The surface that the binder covers is largely nonpolar. It comprises side chains from several helices, a loop bearing a glutamine and a proline, and both ends of the chain. It belongs to a putative transcription factor from Gammaproteobacteria, possibly to a single domain of that protein.

Target sequence: MVEPEQIKKAFGEVLREERLKAGLSQERLALQCGIDRTFVSMLERGLRQPSLVTLFVVSKELSLSPSELLDQVLADLVNRKALPP

The starting design is a 69-residue minibinder: SEKISAENGLSASVVLAYLDKIVREGASKETIEYARELARDFIKLTEESGEKAYAEAGSKILEKLEKMN

Predicted starting complex, target first:
């Protein structure tokens, strides 16, 4: 079964990819979201789970709906074989 | 395996989004069976954690999964 550790890693990868696509440093994204740069770093490394509020704020600053961000997380989980296609 | 709770809202959201995707789009028989088991585990874990809304959402999706071939 899919494990929370795999979900945290998948979210972290998607967050990093979308941040880089937006041309944002971790510091700039953190500033725009009103959170710590260290927390952004921990999220990207798969060391923390975001709250639902953080998920919404991050998706907004990356110009994604929460649903679009979750779809990318699902795609990453399928790619890493944590979920069947 | 870690319990799903309100503090693990991302995990719950991801699991529910996946299960909903399988219902909407269909999948192989093997994937549908995996989704049924995942839904049952999700319901059990969220009930044990007192997350009534998550458990109810999971139960509704499981009903749909049970009707798939």

All structures here are computed, as are the binding effects judged from them, and nothing is measured. Each step makes one substitution in the incumbent, the best binder design so far.

Taken on its own, Glu2Pro is predicted to be about neutral for binding. Proline rests against target Pro4 as the glutamate does in this binder loop. A new backbone hydrogen bond from binder Glu7 to target Gln49 brings no evident benefit, and the starting design stays.

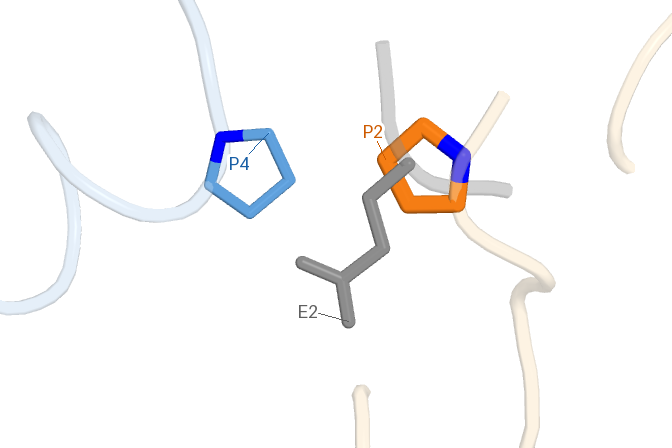
Glu2Pro beside target Pro4, with the old side chain in gray, the new one in orange and the target's residues in blue. Here and below, any dashes link polar atoms that lie close in one sampled model; only those that persist from model to model count as bonds in the text.

Carrying Leu10Val, the binder forms a far weaker predicted interaction than the incumbent. Leu10, in the binder's first helix, lies against target Ile7, Phe11, Gln49 and Pro50. With valine, no reliable binding arrangement emerges, perhaps because the shorter, β-branched side chain cannot span this patch.

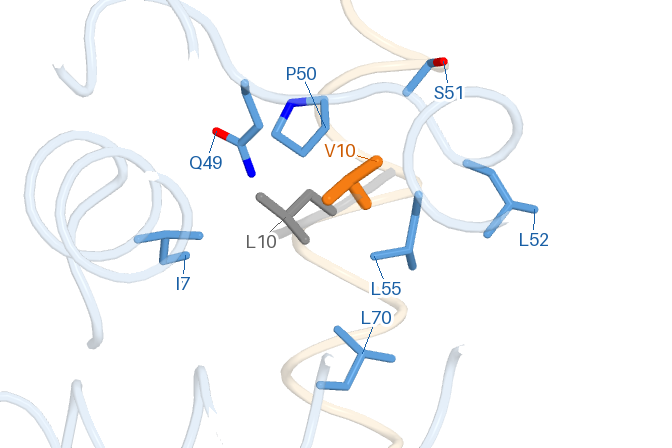
Leu10Val among target Ile7, Gln49, Pro50 and Leu52.

The Ala27Arg variant and the incumbent are expected to bind about equally. Either loop residue only grazes target Pro85, and binder Tyr18 loses its packing against target Pro84 at no apparent cost. The substitution is not kept.

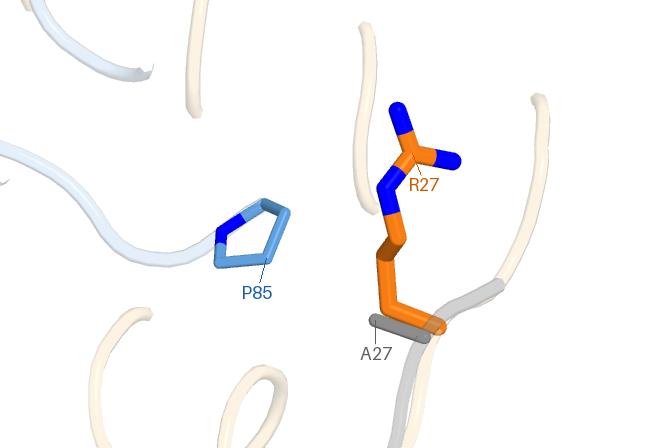
Ala27Arg near target Pro85.

In brief, the prediction for Leu10Met is far worse. Leucine's contacts around target Ile7 and Phe11 give way to an uncertain placement of the binder. Since methionine is also nonpolar, the site seems to select for shape as well as hydrophobicity.

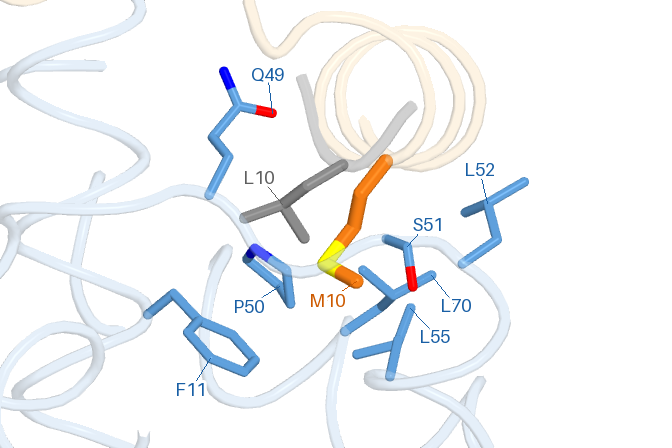
Leu10Met, overlaid on the earlier pose, with target Phe11, Gln49, Pro50 and Leu52.

By itself, Ser13Val appears to favor binding in the model. Serine in the first helix touches target Leu70, whereas valine reaches target Leu52 as well. Replacing a hydroxyl with a small hydrocarbon group plausibly suits these leucines. Binder Glu2 eases away from target Pro4, but the variant becomes the incumbent.

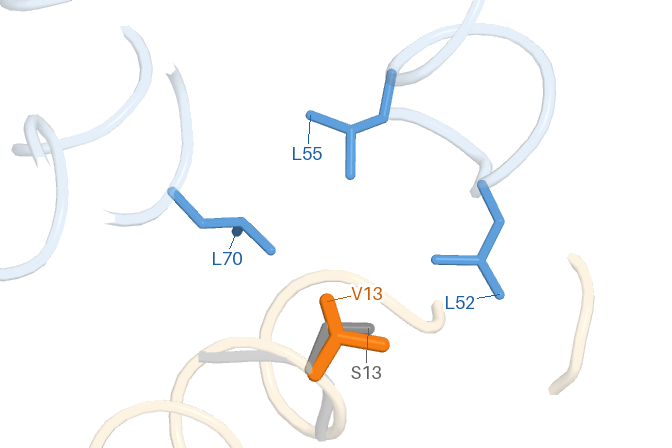
Ser13Val facing target Leu52, Leu55 and Leu70.

With Asn8Asp, the modelled interaction is weaker than that of the new incumbent. This loop residue trades packing against target Gln49 for a hydrogen bond to it, and binder Ser1 gains one to target Asp36. Meanwhile binder Tyr34 loses its hydrogen bond to the backbone of target Val2, and binder Glu37 leaves target Met1. The cost may lie in partly burying a charge, although the contacts do not settle this.

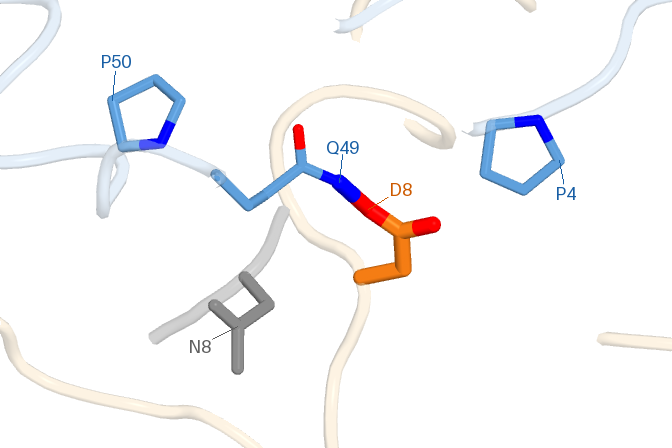
Asn8Asp with target Pro4, Gln49 and Pro50.

Against the incumbent, the Leu38Ile variant is predicted to bind more weakly. Leucine in the second helix covers target Met1 and Val2, while isoleucine only brushes Met1. Binder Tyr34, a turn away, also loses its contacts with target Met1, Val2 and Leu83. Moving the branch toward the backbone apparently loosens the fit around the target's N-terminus.

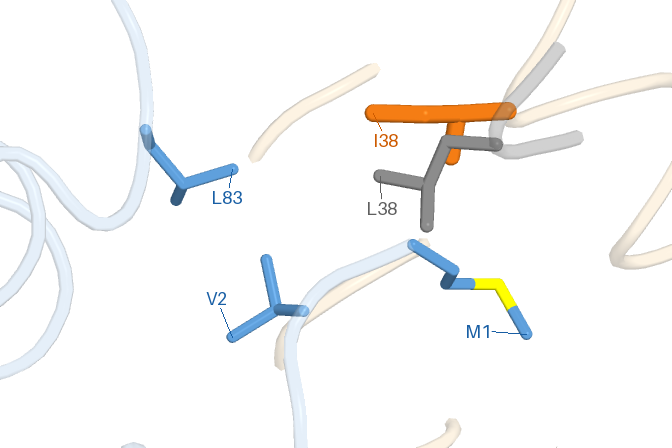
Leu38Ile beside target Met1, Val2 and Leu83.

The computed verdict on Tyr34Glu is far worse. The tyrosine bridges the two ends of the target, lying against Met1, Leu83 and Pro84 and hydrogen bonding to the backbone of Val2. Glutamate yields no dependable complex, probably because a carboxylate is a poor replacement for a broad ring among nonpolar groups.

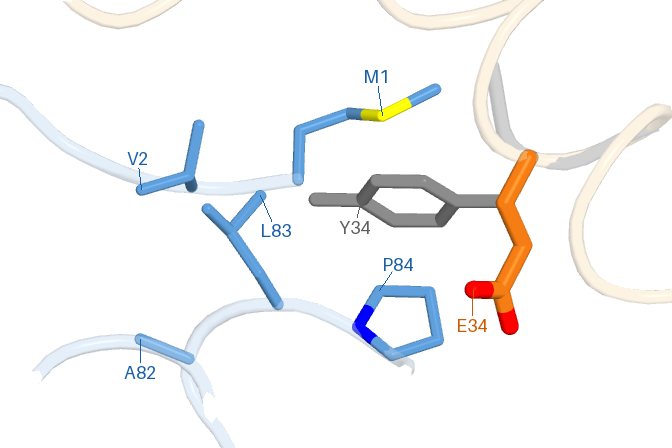
Tyr34Glu, overlaid on the earlier pose, with target Met1, Val2, Leu83 and Pro84.

Considered alone, Asp41Leu appears binding-neutral in the prediction. Aspartate in the second helix scarcely reaches target Met1, and leucine settles against it. The added contact brings no clear advantage, so the incumbent is retained.

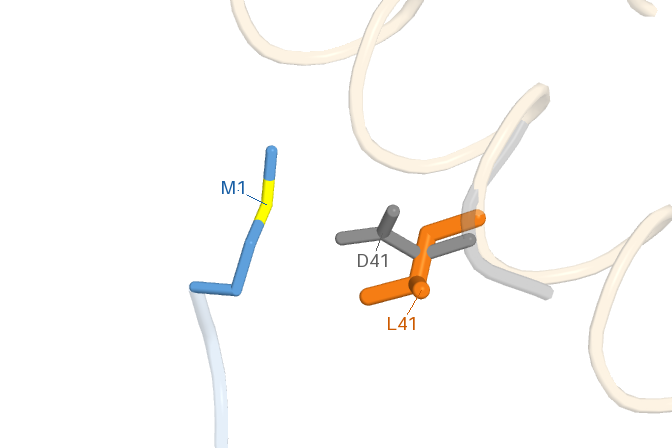
Asp41Leu next to target Met1.

Bearing Thr31Met, the binder is expected to hold the target far more weakly than the incumbent does. Threonine in the second helix touches target Pro84 and hydrogen bonds to the backbone of the terminal Pro85. Methionine keeps only the packing. Binder Leu45 now meets target Met1, but binder Tyr34 parts from target Met1, Val2 and Leu83, suggesting that the helix sits differently.

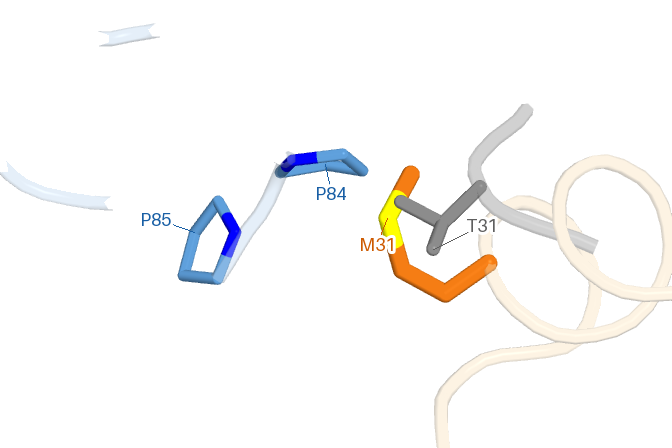
Thr31Met at target Pro84 and Pro85.

Compared with the incumbent, the Thr31Asp variant has far weaker predicted binding. Aspartate stays against target Pro84 but lacks the bond to Pro85, as expected if that bond needs a side-chain donor. Binder Leu45 again gains target Met1, while binder Tyr34 loses target Met1 and Val2, and binder Tyr18 no longer packs against target Pro84.

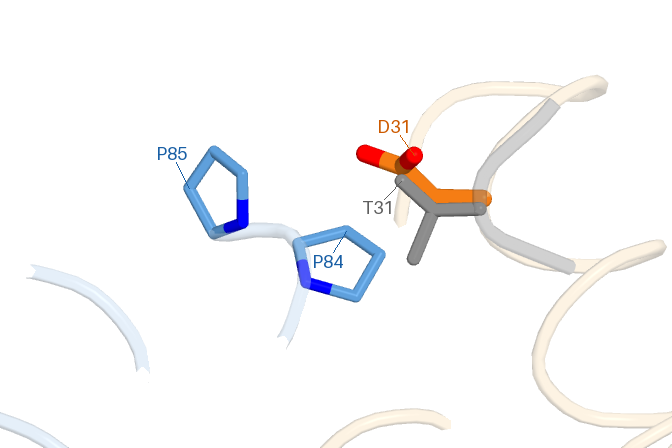
Thr31Asp at target Pro84 and Pro85.

Put shortly, Tyr18Val is computed to be far worse. From the first helix, tyrosine contacts target Leu74, Leu83 and Pro84 and hydrogen bonds to the Pro84 backbone. Valine has neither the reach nor the hydroxyl, which may explain why the binder cannot be placed with confidence.

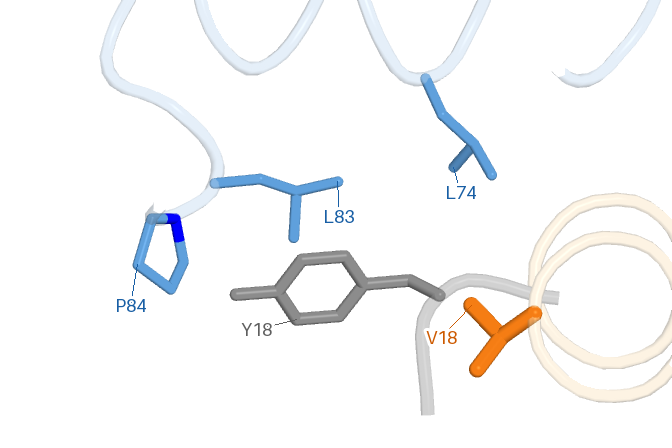
Tyr18Val facing target Leu74, Leu83 and Pro84.

On its own, Thr31Ile is predicted to disfavor binding strongly. Isoleucine preserves the β-branch and the contact with target Pro84, but not the bond to Pro85. Binder Phe42 and Leu45 meet target Met1 as binder Tyr34 leaves it, and binder Tyr18 loses packing against target Leu74 and Pro84. All three replacements of Thr31 lack its hydroxyl, which points to that group as an anchor.

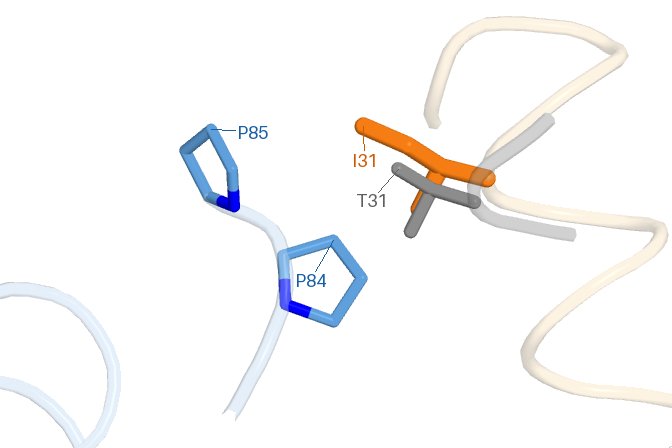
Thr31Ile at target Pro84 and Pro85.

Carrying Glu2Asp, the binder forms a modelled interaction that roughly matches that of the incumbent, which stays. A glancing contact with target Pro4 disappears, along with the bond from binder Tyr34 to target Val2 and the contact of binder Glu37 with target Met1. The latter two losses also accompany Asn8Asp, so they are unlikely to explain that step by themselves.

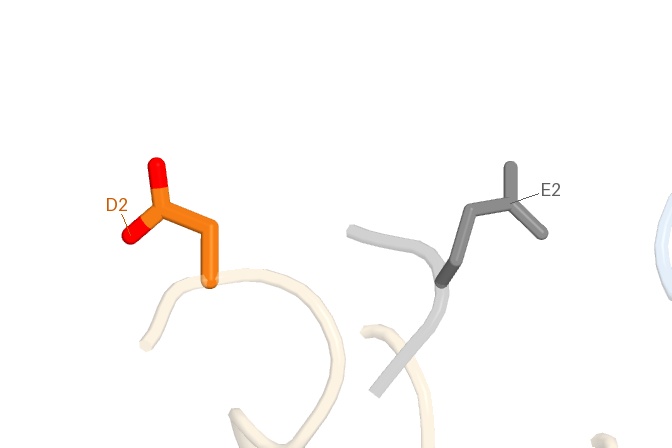
Glu2Asp, with the old binder overlaid on the new pose and no target residue near enough to draw.

Set beside the incumbent, the Tyr34Val variant is expected to bind more weakly. Of the tyrosine's bridge between the target's termini, only the contact with Pro84 survives, and binder Glu37 loses target Met1. The penalty is smaller than with glutamate, perhaps because valine remains nonpolar.

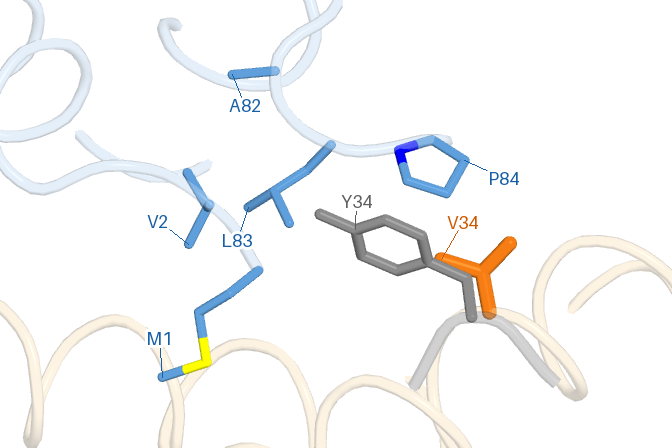
Tyr34Val with target Met1, Val2, Leu83 and Pro84.

In short, the prediction for Tyr18His is far worse. Where tyrosine spans target Leu74, Leu83 and Pro84, histidine gives no trustworthy binding geometry. A smaller, more polar ring seemingly cannot both cover the leucines and reach the backbone.

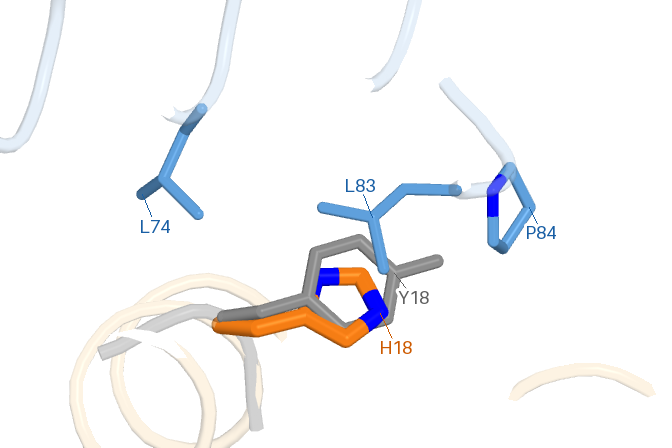
Tyr18His facing target Leu74, Leu83 and Pro84.

Taken alone, Ser11Tyr appears to favor binding in the computed complex. This first-helix position gives up a hydrogen bond to target Gln49 and lays a ring against target Pro4 and Ile7. Binder Val14 gains target Val73, while binder Tyr18 loses its packing against target Pro84. The newly covered nonpolar surface probably outweighs the losses, and the variant becomes the incumbent.

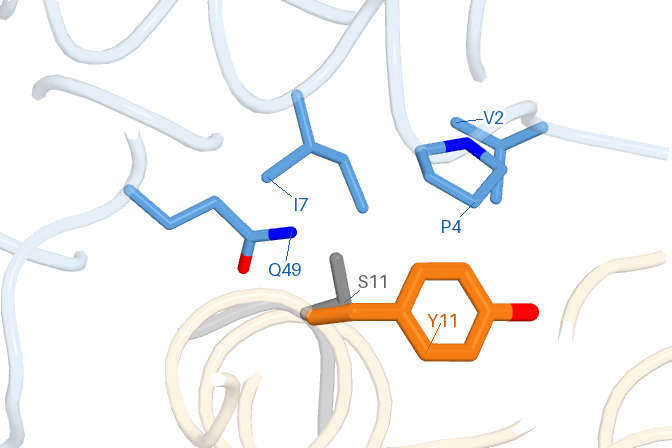
Ser11Tyr among target Val2, Pro4, Ile7 and Gln49.

With Leu10His, the predicted interaction is far weaker than the incumbent's. Histidine stays against target Gln49 and Pro50 and adds a hydrogen bond to the glutamine, but loses target Ile7 and Phe11. The polar contact apparently cannot repay that loss of hydrophobic packing.

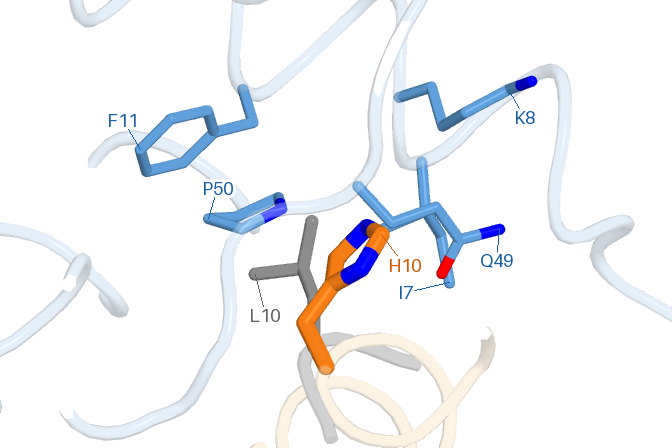
Leu10His among target Ile7, Phe11, Gln49 and Pro50.

The best design overall carries Ser13Val and Ser11Tyr and is predicted to bind far better than the starting design.

Final sequence: SEKISAENGLYAVVVLAYLDKIVREGASKETIEYARELARDFIKLTEESGEKAYAEAGSKILEKLEKMN

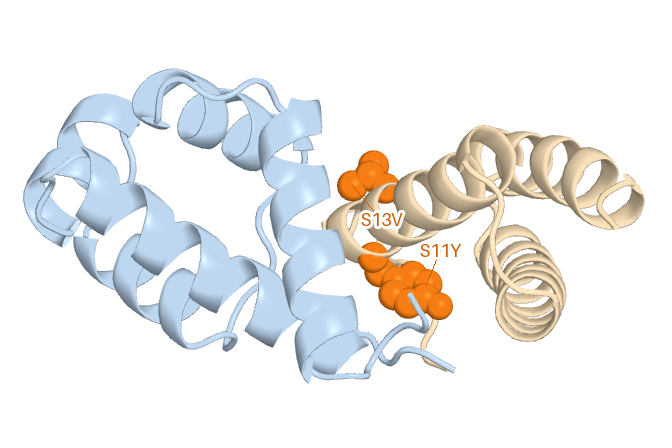
The whole final complex, with the target in pale blue, the binder in pale orange and the side chains introduced by Ser11Tyr and Ser13Val as orange spheres.

For this target, the predictions favor closely fitted nonpolar side chains together with hydroxyl groups that reach the backbone at the ends of its chain. On the binder's first helix, that means leucine at position 10 against target Ile7 and Phe11, tyrosine at 11 over target Pro4 and Ile7, and valine at 13 against target Leu52. Binder Val14, which is never varied, adds contact with target Ile7 and Val73. Binder Tyr18 and Thr31 hydrogen bond to the backbone of target Pro84 and Pro85, respectively, while binder Tyr34 bridges the termini and binder Leu38 covers target Met1 and Val2. Beside target Gln49, neutral asparagine is preferred to aspartate at binder position 8.

The predictions argue against reshaping either binder leucine, replacing Tyr18 or Tyr34 with smaller or charged residues, removing the hydroxyl of Thr31, or trading hydrophobic packing for a hydrogen bond to target Gln49. Binder positions 2, 27 and 41 tolerate the substitutions tried but show no predicted gain from them.